A tyrosine lay amid the largely helical binding site on the target, a HEPN domain-containing protein from Clostridium, flanked by nonpolar side chains with charged residues farther out. The binder was a 118-residue nanobody. All structures and binding effects described here were computed, and however plausible, none was measured.

Target sequence: MVSNMKNSIAEGCLNSCMEEINIIKKDIDNNKLARVNKFLIQYAIICASASIEVAVKTIISDQVQIGANENAKNYLNKAIRNNSMNPSYSKIQQLMNEINPKWKKDLLEQVRNHPNKDRITSSLDNIVKNRNGISHGRGANASIENVVQWLNDAINIVKIIDSVVDIDNN

Starting nanobody: QVQLVETGGGLVQAGGSLRLSCATSGFISNSLAMGWYRQAPGKERELVASIMRYGNTFYADSVKGRFTISRDNAKNTISLEMNSLKPDDTAVYYCNIIRIRRGYSTNWGQGTQVTVSS

Predicted complex (target, then binder):
């Protein structure tokens, strides 16, 4: 279970996805030869990518909206929360830099200091790469165990984003 | 097991539109993930569109902006609205329930043929 995030909506989104992917893993483990398993793995990848995207956009949008009037909130919801984005590590950095370059700087510093920095960034990008492969009709080249590990790793980056995206961290 | 019946296919000229419908023998809800798949001759079956739990959607790049997936829980149906059809969209189209929480198994129906002439 994901815990200790400041943004409770993002935390709930990630926990809901983890629960669903663990159910998929149990279903696959109960019948490893089922032809449906490749489609369950595709769904798990899509869910992981979507949950990371929603969590990241929610963290950022909620902070940007602090103190905004209702008209500005309506625009920010359309521009960030409701706007589709590819949640790759580089695209997340780009979004954070466009809003506040210090947020990107702090993200990069904390990821660089993470004991598993290479794995957590690779895992995030593996989710996105496989989701893009599904979009291109190539299917997914992953096991359900890969997806579980990649999501757990990518959550470390989302937790860092949650910690550095702060009103006091102008 | 949930049975799935796809309808609405046919022959259409490029640029035309079709609406596919999928009737299920079990009830559906916003807590289920459902999808449309297609299989062209000589190719593997591929995911075209899905409607995930609580309404989030996914589309293959080849159909994004042209196809719309929706569901009607009261009628136990999911639909695929297909606009601006291209010859490359020619395939047998299948619906399925992607994830089943209570042990419903997924299985394939006969599908519905979509043929897009140039």
């Amino acid at each position: 279970m994901v815990s200790n995030m400041k943004n409770s909506i993002a935390e709930g989104c990630l926990n809901s996805c983890m629960e669903e992917i663990n159910i998929i893993k149990k279903d696959i483990d109960n019948n490893k030869l089922a032809r449906v398993n490749k489609f369950l793995i595709q769904y798990a990848i899509i869910c992981a990518s979507a949950s990371i995207e929603v969590a990241v956009k929610t963290i950022i949008s909620d902070q940007v909206q602090i103190g905004a009037n209702e008209n500005a909130k309506n625009y920010l919801n359309k521009a960030i929360r409701n706007n589709s984005m590819n949640p790759s590590y580089s695209k997340i950095q780009q979004l954070m830099n466009e809003i506040n370059p210090k947020w990107k700087k702090d993200l990069l510093e904390q990821v660089r200091n993470h004991p598993n920095k290479d794995r957590i960034t690779s895992s995030l990008d593996n989710i996105v790469k496989n989701r893009n492969g599904i979009s291109h009709g190539r299917g997914a080249n992953a096991s359900i165990e890969n997806v579980v590990q990649w999501l757990n790793d990518a959550i470390n980056i989302v937790k860092i984003i949650d910690s550095v995206v702060d009103i006091d961290n102008n | 097991q949930v049975q799935l019946v796809e309808t609405g296919g046919g022959l259409v000229q490029a640029g035309g539109s079709l609406r596919l419908s999928c009737a299920t023998s079990g009830f559906i809800s916003n807590s289920l993930a459902m999808g449309w798949y297609r299989q062209a001759p000589g190719k593997e079956r591929e995911l075209v569109a899905s409607i995930m739990r609580y309404g989030n959607t996914f589309y293959a790049d080849s159909v994004k902006g042209r196809f719309t997936i929706s569901r009607d829980n009261a009628k136990n149906t999911i639909s695929l609205e297909m606009n601006s059809l291209k010859p490359d969209d020619t395939a047998v189209y299948y619906c399925n329930i992607i994830r089943i929480r209570r042990g419903y198994s997924t299985n394939w129906g006969q599908g519905t043929q979509v043929t897009v002439s140039s």

Numbering runs sequentially along each chain and follows no antibody scheme. In the starting model, the nanobody's Ala33, Met52 and Ile98 surrounded that tyrosine, target Tyr43, while its framework residues Tyr37 and Trp108 lay against target Phe39. Each round applied substitutions to the parent, the best design up to that point, and was ranked against it on predicted binding.

## Round 1: positions 98 and 101

The CDR3 substitutions I98V and R101G ranked lower. In the parent, Ile98 packed against target Tyr43 and Arg101 only grazed target Ile23. The variant could not be placed reliably, so its contacts offered no explanation, although valine's shorter reach may have mattered.

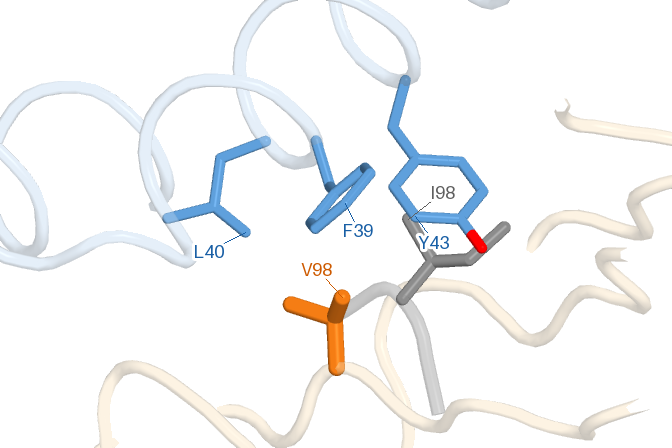
I98V is shown near target Phe39, Leu40 and Tyr43, with the old side chain gray, the new one orange and target residues blue. Only one of the repeated predictions is pictured each time, with dashes for its possible hydrogen bonds; the text goes by what most predictions agree on, which may be fewer bonds.

## Round 2: positions 59 and 98

Pairing Y59L in CDR2 with I98V ranked far lower. Tyr59 had made only marginal contact with target Ser135, and again no dependable pose emerged. Suspicion fell on the shared Val98, but it was never tested alone.

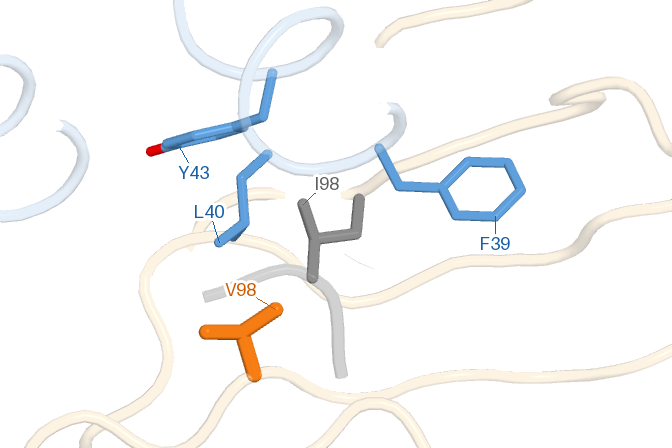
I98V is shown near target Phe39, Leu40 and Tyr43, with the variant overlaid on the parent's pose.

## Round 3: position 100

I100Y in CDR3 ranked far higher and became the parent. Like the isoleucine, the tyrosine merely brushed target Asp27. The differences lay elsewhere: nanobody Tyr37 gained hydrogen bonds to target Gln42 and Tyr43, and nanobody Ser50 packed against Tyr43, while nanobody Arg53 lost its packing on target Glu20. The benefit therefore seemed indirect, perhaps from better seating of the binder.

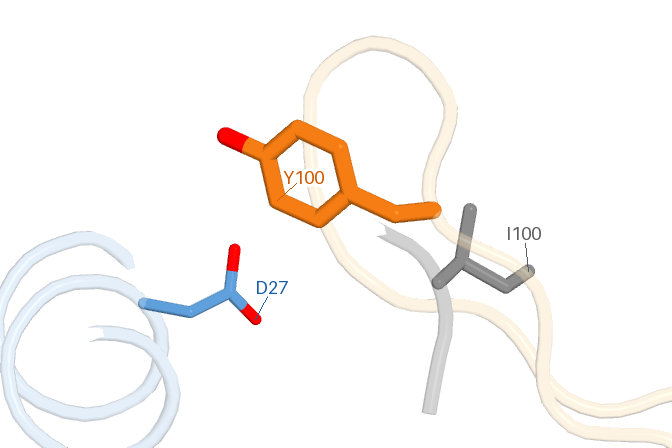
I100Y is shown beside target Asp27.

## Round 4: positions 98 and 104

A variant carrying I98V and Y104W, both in CDR3, ranked far lower. Ile98 had spanned target Phe39 and Tyr43, whereas valine reached only Tyr43. Tyr104 had hydrogen-bonded to target Glu20 and, through a backbone contact, Asp27, while packing on Ile23, Ile24, Asp27 and Leu40. Tryptophan, larger and lacking the hydroxyl, kept Asp27 and Leu40 and added Val36, but lost Glu20 and both isoleucines. Either substitution could have contributed.

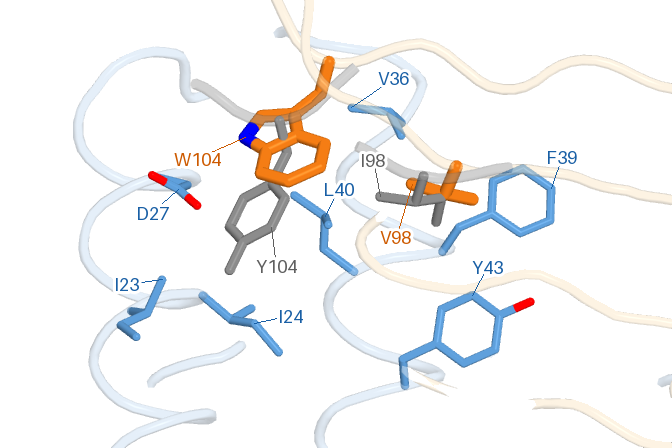
Y104W and I98V are shown with target Ile23, Ile24, Asp27, Val36, Phe39, Leu40 and Tyr43.

## Round 5: positions 52 and 54

Together, M52L and Y54S in CDR2 ranked higher, and both were carried forward. Met52 had packed only on target Tyr43 in this parent; leucine also reached Ile46 and Cys47, suggesting that a branched aliphatic chain suited this nonpolar patch. Ser54 gave up the tyrosine's faint contact with target Glu20, and nanobody Asn56 came to rest on target Ala50. The two substitutions' contributions were not separated.

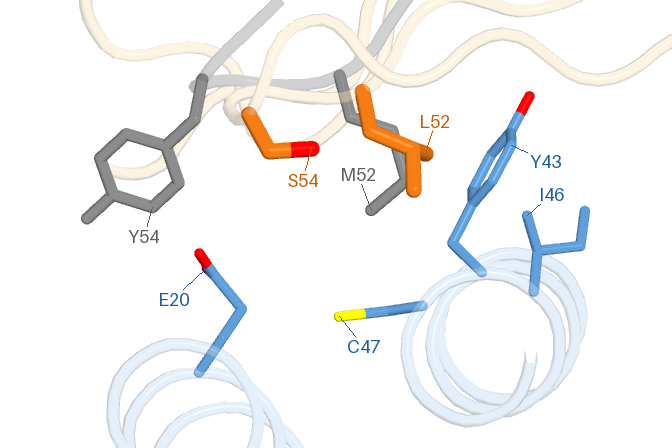
M52L and Y54S are shown with target Glu20, Tyr43, Ile46 and Cys47.

## Round 6: positions 96 and 106

With N96V and T106D in CDR3, the design ranked far lower. Asn96 had skimmed target Tyr43, and valine packed on Phe39 instead. Thr106 had packed on target Val36, whereas aspartate, a poor partner for a nonpolar side chain, only approached Arg35. The pose shifted, adding contacts on target Phe39 and Ile23 but breaking the bond between nanobody Tyr37 and target Tyr43.

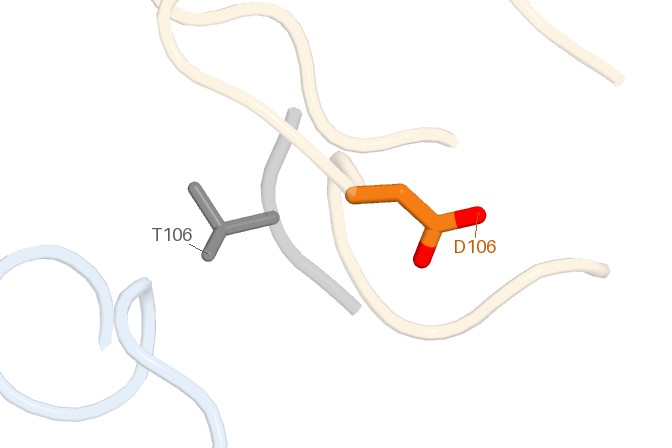
T106D is shown with the parent overlaid on the new pose and no target residue near enough to draw.

## Round 7: positions 52 and 100

L52W in CDR2 and Y100R in CDR3 ranked far lower in combination. Tryptophan touched the same target residues as leucine, Tyr43, Ile46 and Cys47, and arginine turned glancing contacts into packing on target Ile23 and a salt bridge with Asp27. However, the nanobody lost hydrogen bonds from Tyr37 to target Tyr43 and from Asp61 to target Ser135, along with Asn56's packing. The bulky indole may have displaced its neighbours.

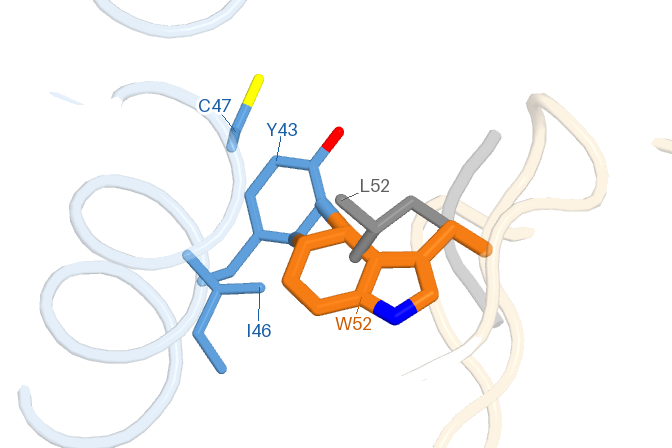
L52W is shown against target Tyr43, Ile46 and Cys47.

## Round 8: positions 50 and 100

Combining S50A in CDR2 with Y100R ranked higher, giving a new parent. Alanine kept serine's packing on target Tyr43 without bringing a hydroxyl against the ring. Arg100 again packed on target Ile23 and paired with Asp27, and nanobody Lys64 gained a hydrogen bond to target Ser84. Neither substitution was isolated, but the result pointed to Trp52 as the likelier liability in round 7.

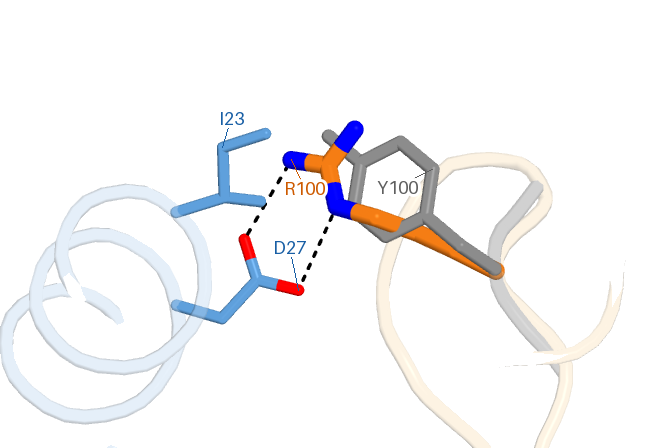
Y100R is shown with target Ile23 and Asp27.

## Round 9: positions 56 and 58

The CDR2 pair N56M and F58L ranked far lower. Methionine extended asparagine's contact with target Ala50 to Val54. Phe58 had covered target Ile46, Arg131, Ile134 and Ser135, but leucine retained only Ile46 and Arg131. A broad aromatic ring was probably needed to span this surface.

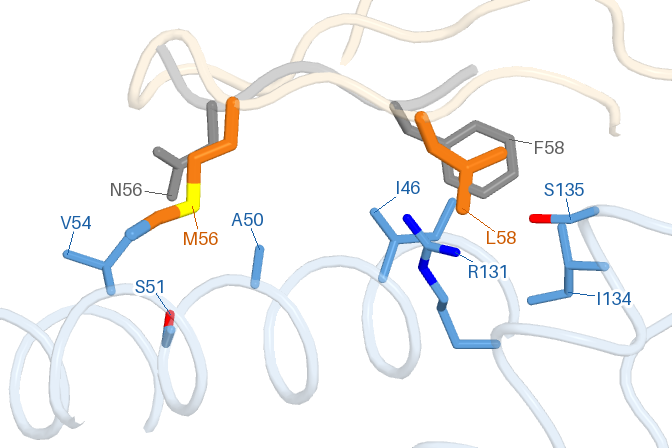
F58L and N56M are shown with target Ile46, Ala50, Ser51, Val54, Arg131, Ile134 and Ser135.

## Round 10: positions 32 and 56

Introducing L32Y in CDR1 and N56D in CDR2 gave a design that ranked far lower. Leu32 had packed on target Glu20 and Ile24, and Asn56 on target Ala50. With no reliable model of the complex, crowding by the tyrosine and a charge beside a nonpolar residue remained only possible causes.

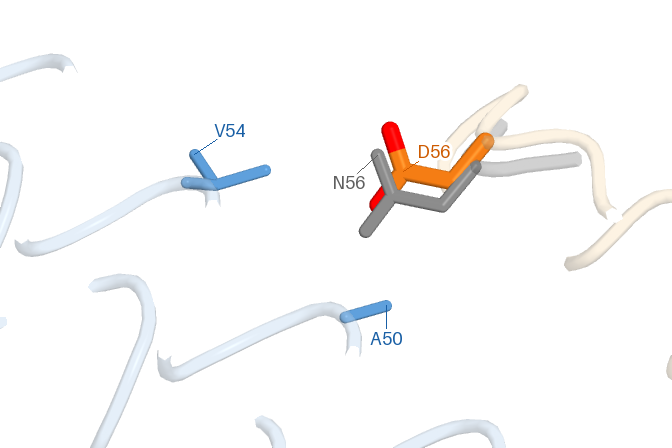
N56D is shown near target Ala50 and Val54, with the variant overlaid on the parent's pose.

## Round 11: positions 33 and 56

A33S in CDR1, together with N56V, ranked far lower. The parent's Ala33 rested on target Tyr43 and its Asn56 on target Ala50. Serine added polarity beside the ring and valine added branching near the backbone, but the variant's placement was too uncertain to implicate either.

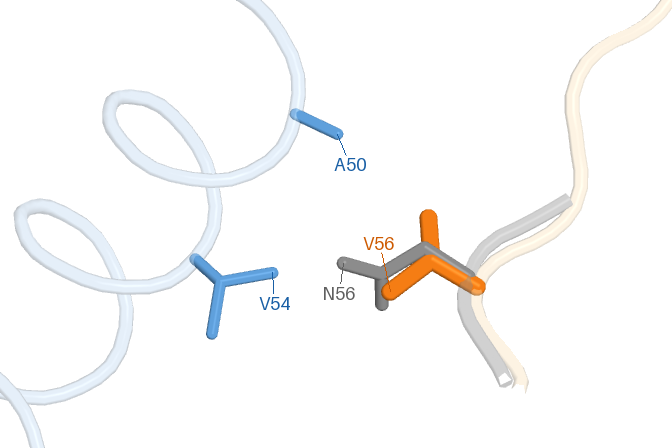
N56V is shown near target Ala50 and Val54, with the variant overlaid on the parent's pose.

## Round 12: positions 59 and 104

Y59P in CDR2 and Y104W in CDR3 ranked lower. Proline, like tyrosine, scarcely reached target Ser135, and nanobody Asn56 left target Ala50. Trp104 repeated its earlier exchange, gaining target Val36 while losing Glu20, Ile23 and Ile24. This recurrence suggested that tyrosine fitted better, though proline's backbone constraint could also have counted.

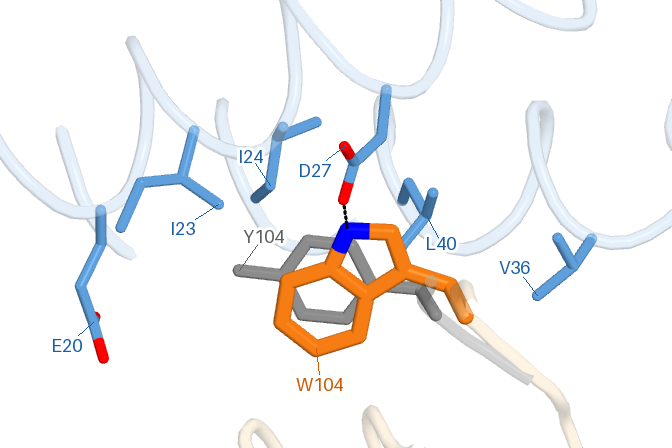
Y104W is shown with target Glu20, Ile23, Ile24, Asp27, Val36 and Leu40.

## Round 13: positions 50 and 52

The design with A50S and L52A in CDR2 ranked lower. Ser50 did not hold alanine's contact with target Tyr43. Ala52 touched Tyr43 but no longer reached target Ile46 and Cys47, which leucine had covered. Nanobody Tyr37 also lost its bond to Tyr43, consistent with a looser fit around the ring.

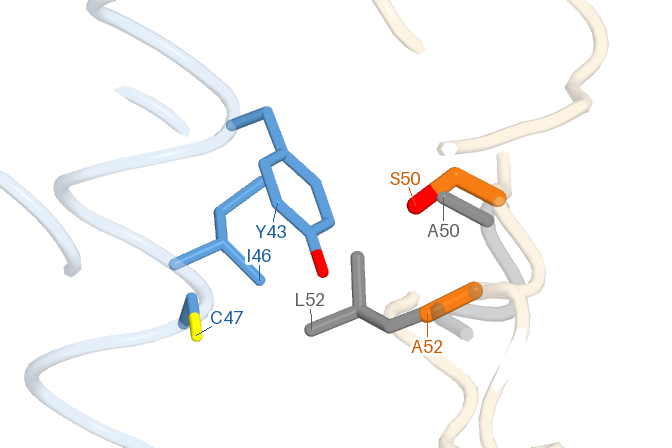
L52A and A50S are shown with target Tyr43, Ile46 and Cys47.

## Round 14: position 33

On its own, A33L in CDR1 ranked lower. Leucine still packed on target Tyr43, but the neighbouring nanobody Leu32 moved from target Glu20 and Ile24 onto that ring, and nanobody Tyr37 lost its hydrogen bond to it. The space apparently suited a methyl group better than a longer chain.

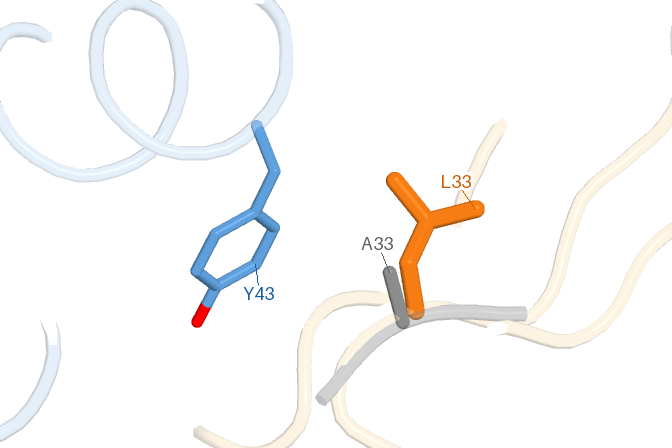
A33L is shown against target Tyr43.

## Round 15: positions 52 and 58

When L52A was joined by F58I in CDR2, the design ranked far lower. No trustworthy pose was obtained. Leu52 and Phe58 had both packed on target Ile46, so shrinking them together plausibly stripped that patch of its cover.

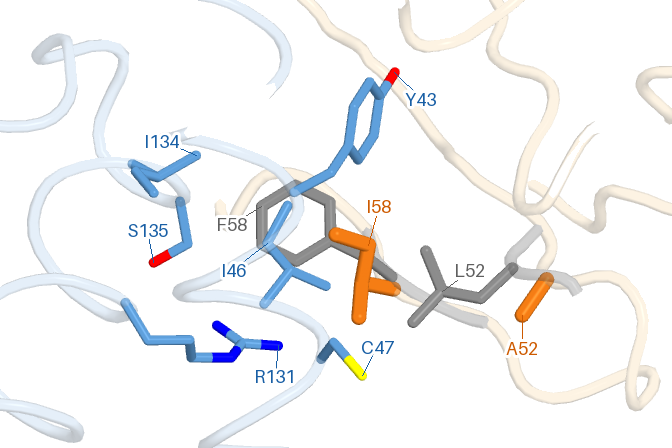
F58I and L52A are shown with target Tyr43, Ile46, Cys47, Arg131, Ile134 and Ser135, with the variant overlaid on the parent's pose.

## Round 16: position 32

The single CDR1 substitution L32R ranked far lower. Arginine abandoned leucine's packing on target Glu20 and Ile24 for a salt bridge with Asp27, plus packing and a backbone hydrogen bond at Tyr43. Meanwhile, nanobody Tyr37 lost its bonds to target Gln42 and Tyr43, and nanobody Ala50 left the ring. The new charge pair evidently did not compensate.

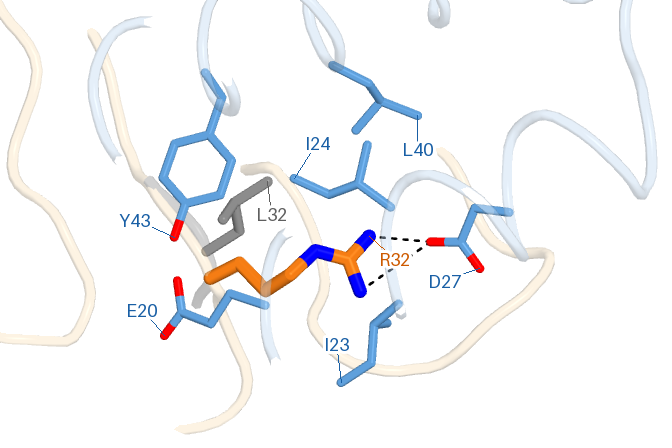
L32R is shown with target Glu20, Ile23, Ile24, Asp27, Leu40 and Tyr43.

## Round 17: positions 50 and 104

A50L in CDR2 with Y104H in CDR3 ranked far lower. Leu50 added target Ile46 to its contact with Tyr43, but nanobody Leu52 lost Ile46 and nanobody Tyr37 lost its hydrogen bonds, suggesting crowding. The shorter histidine packed on target Asp27, Val36 and Leu40, without tyrosine's hydrogen bonds or its reach to Ile23 and Ile24. A new salt bridge from nanobody Glu44 to target Lys38 did not rescue the design.

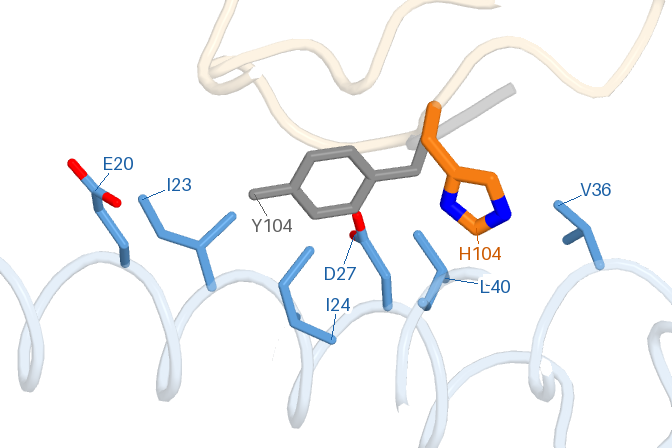
Y104H is shown with target Glu20, Ile23, Ile24, Asp27, Val36 and Leu40.

## Round 18: position 35

G35L in CDR1 ranked far lower. Glycine had just touched target Tyr43, and leucine made no consistent target contact. Nanobody Tyr37 and Ala50 lost their interactions with Tyr43, and nanobody Leu32 left target Ile24. The added side chain probably disturbed the surface that received the ring.

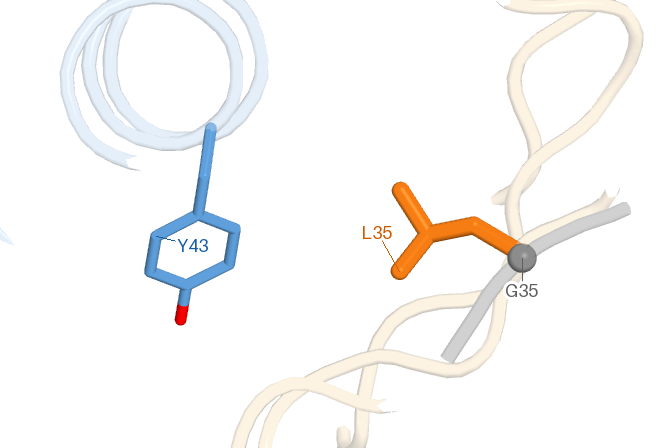
G35L is shown near target Tyr43.

## What the predictions favored

The round 8 design was the best overall. It carried S50A, M52L, Y54S and I100R, ranked far higher than the start, and had a confidently predicted interface.

Final nanobody: QVQLVETGGGLVQAGGSLRLSCATSGFISNSLAMGWYRQAPGKERELVAAILRSGNTFYADSVKGRFTISRDNAKNTISLEMNSLKPDDTAVYYCNIIRRRRGYSTNWGQGTQVTVSS

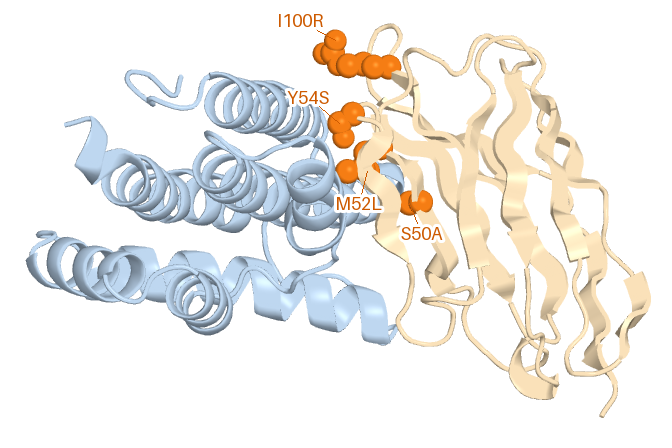
The final complex is shown with the target pale blue, the binder pale orange and side chains that differ from the start as orange spheres.

The predictions favored a close fit around target Tyr43: small residues at nanobody positions 33, 35 and 50, isoleucine at 98, and Tyr37 hydrogen-bonding to target Gln42 and Tyr43. Nanobody Tyr37, Ile98 and Trp108 also covered target Phe39, and nanobody Thr106 covered Val36. Target Ile46 was best served by leucine at 52 and phenylalanine at 58, with nanobody Asn56 nearby on target Ala50 and nanobody Asp61 bonding to target Ser135 and His136.

Along the helix bearing target Glu20 and Asp27, the models favored leucine at nanobody position 32, tyrosine at 104 for both packing and hydrogen bonds, and arginines at 53 and 100 to pair with the acids. Several of these preferences rested on paired substitutions or on contacts alone. The changes to avoid were added bulk around target Tyr43, smaller side chains at nanobody positions 52, 58 and 98, replacement of nanobody Tyr104, and new charges that displaced nonpolar packing.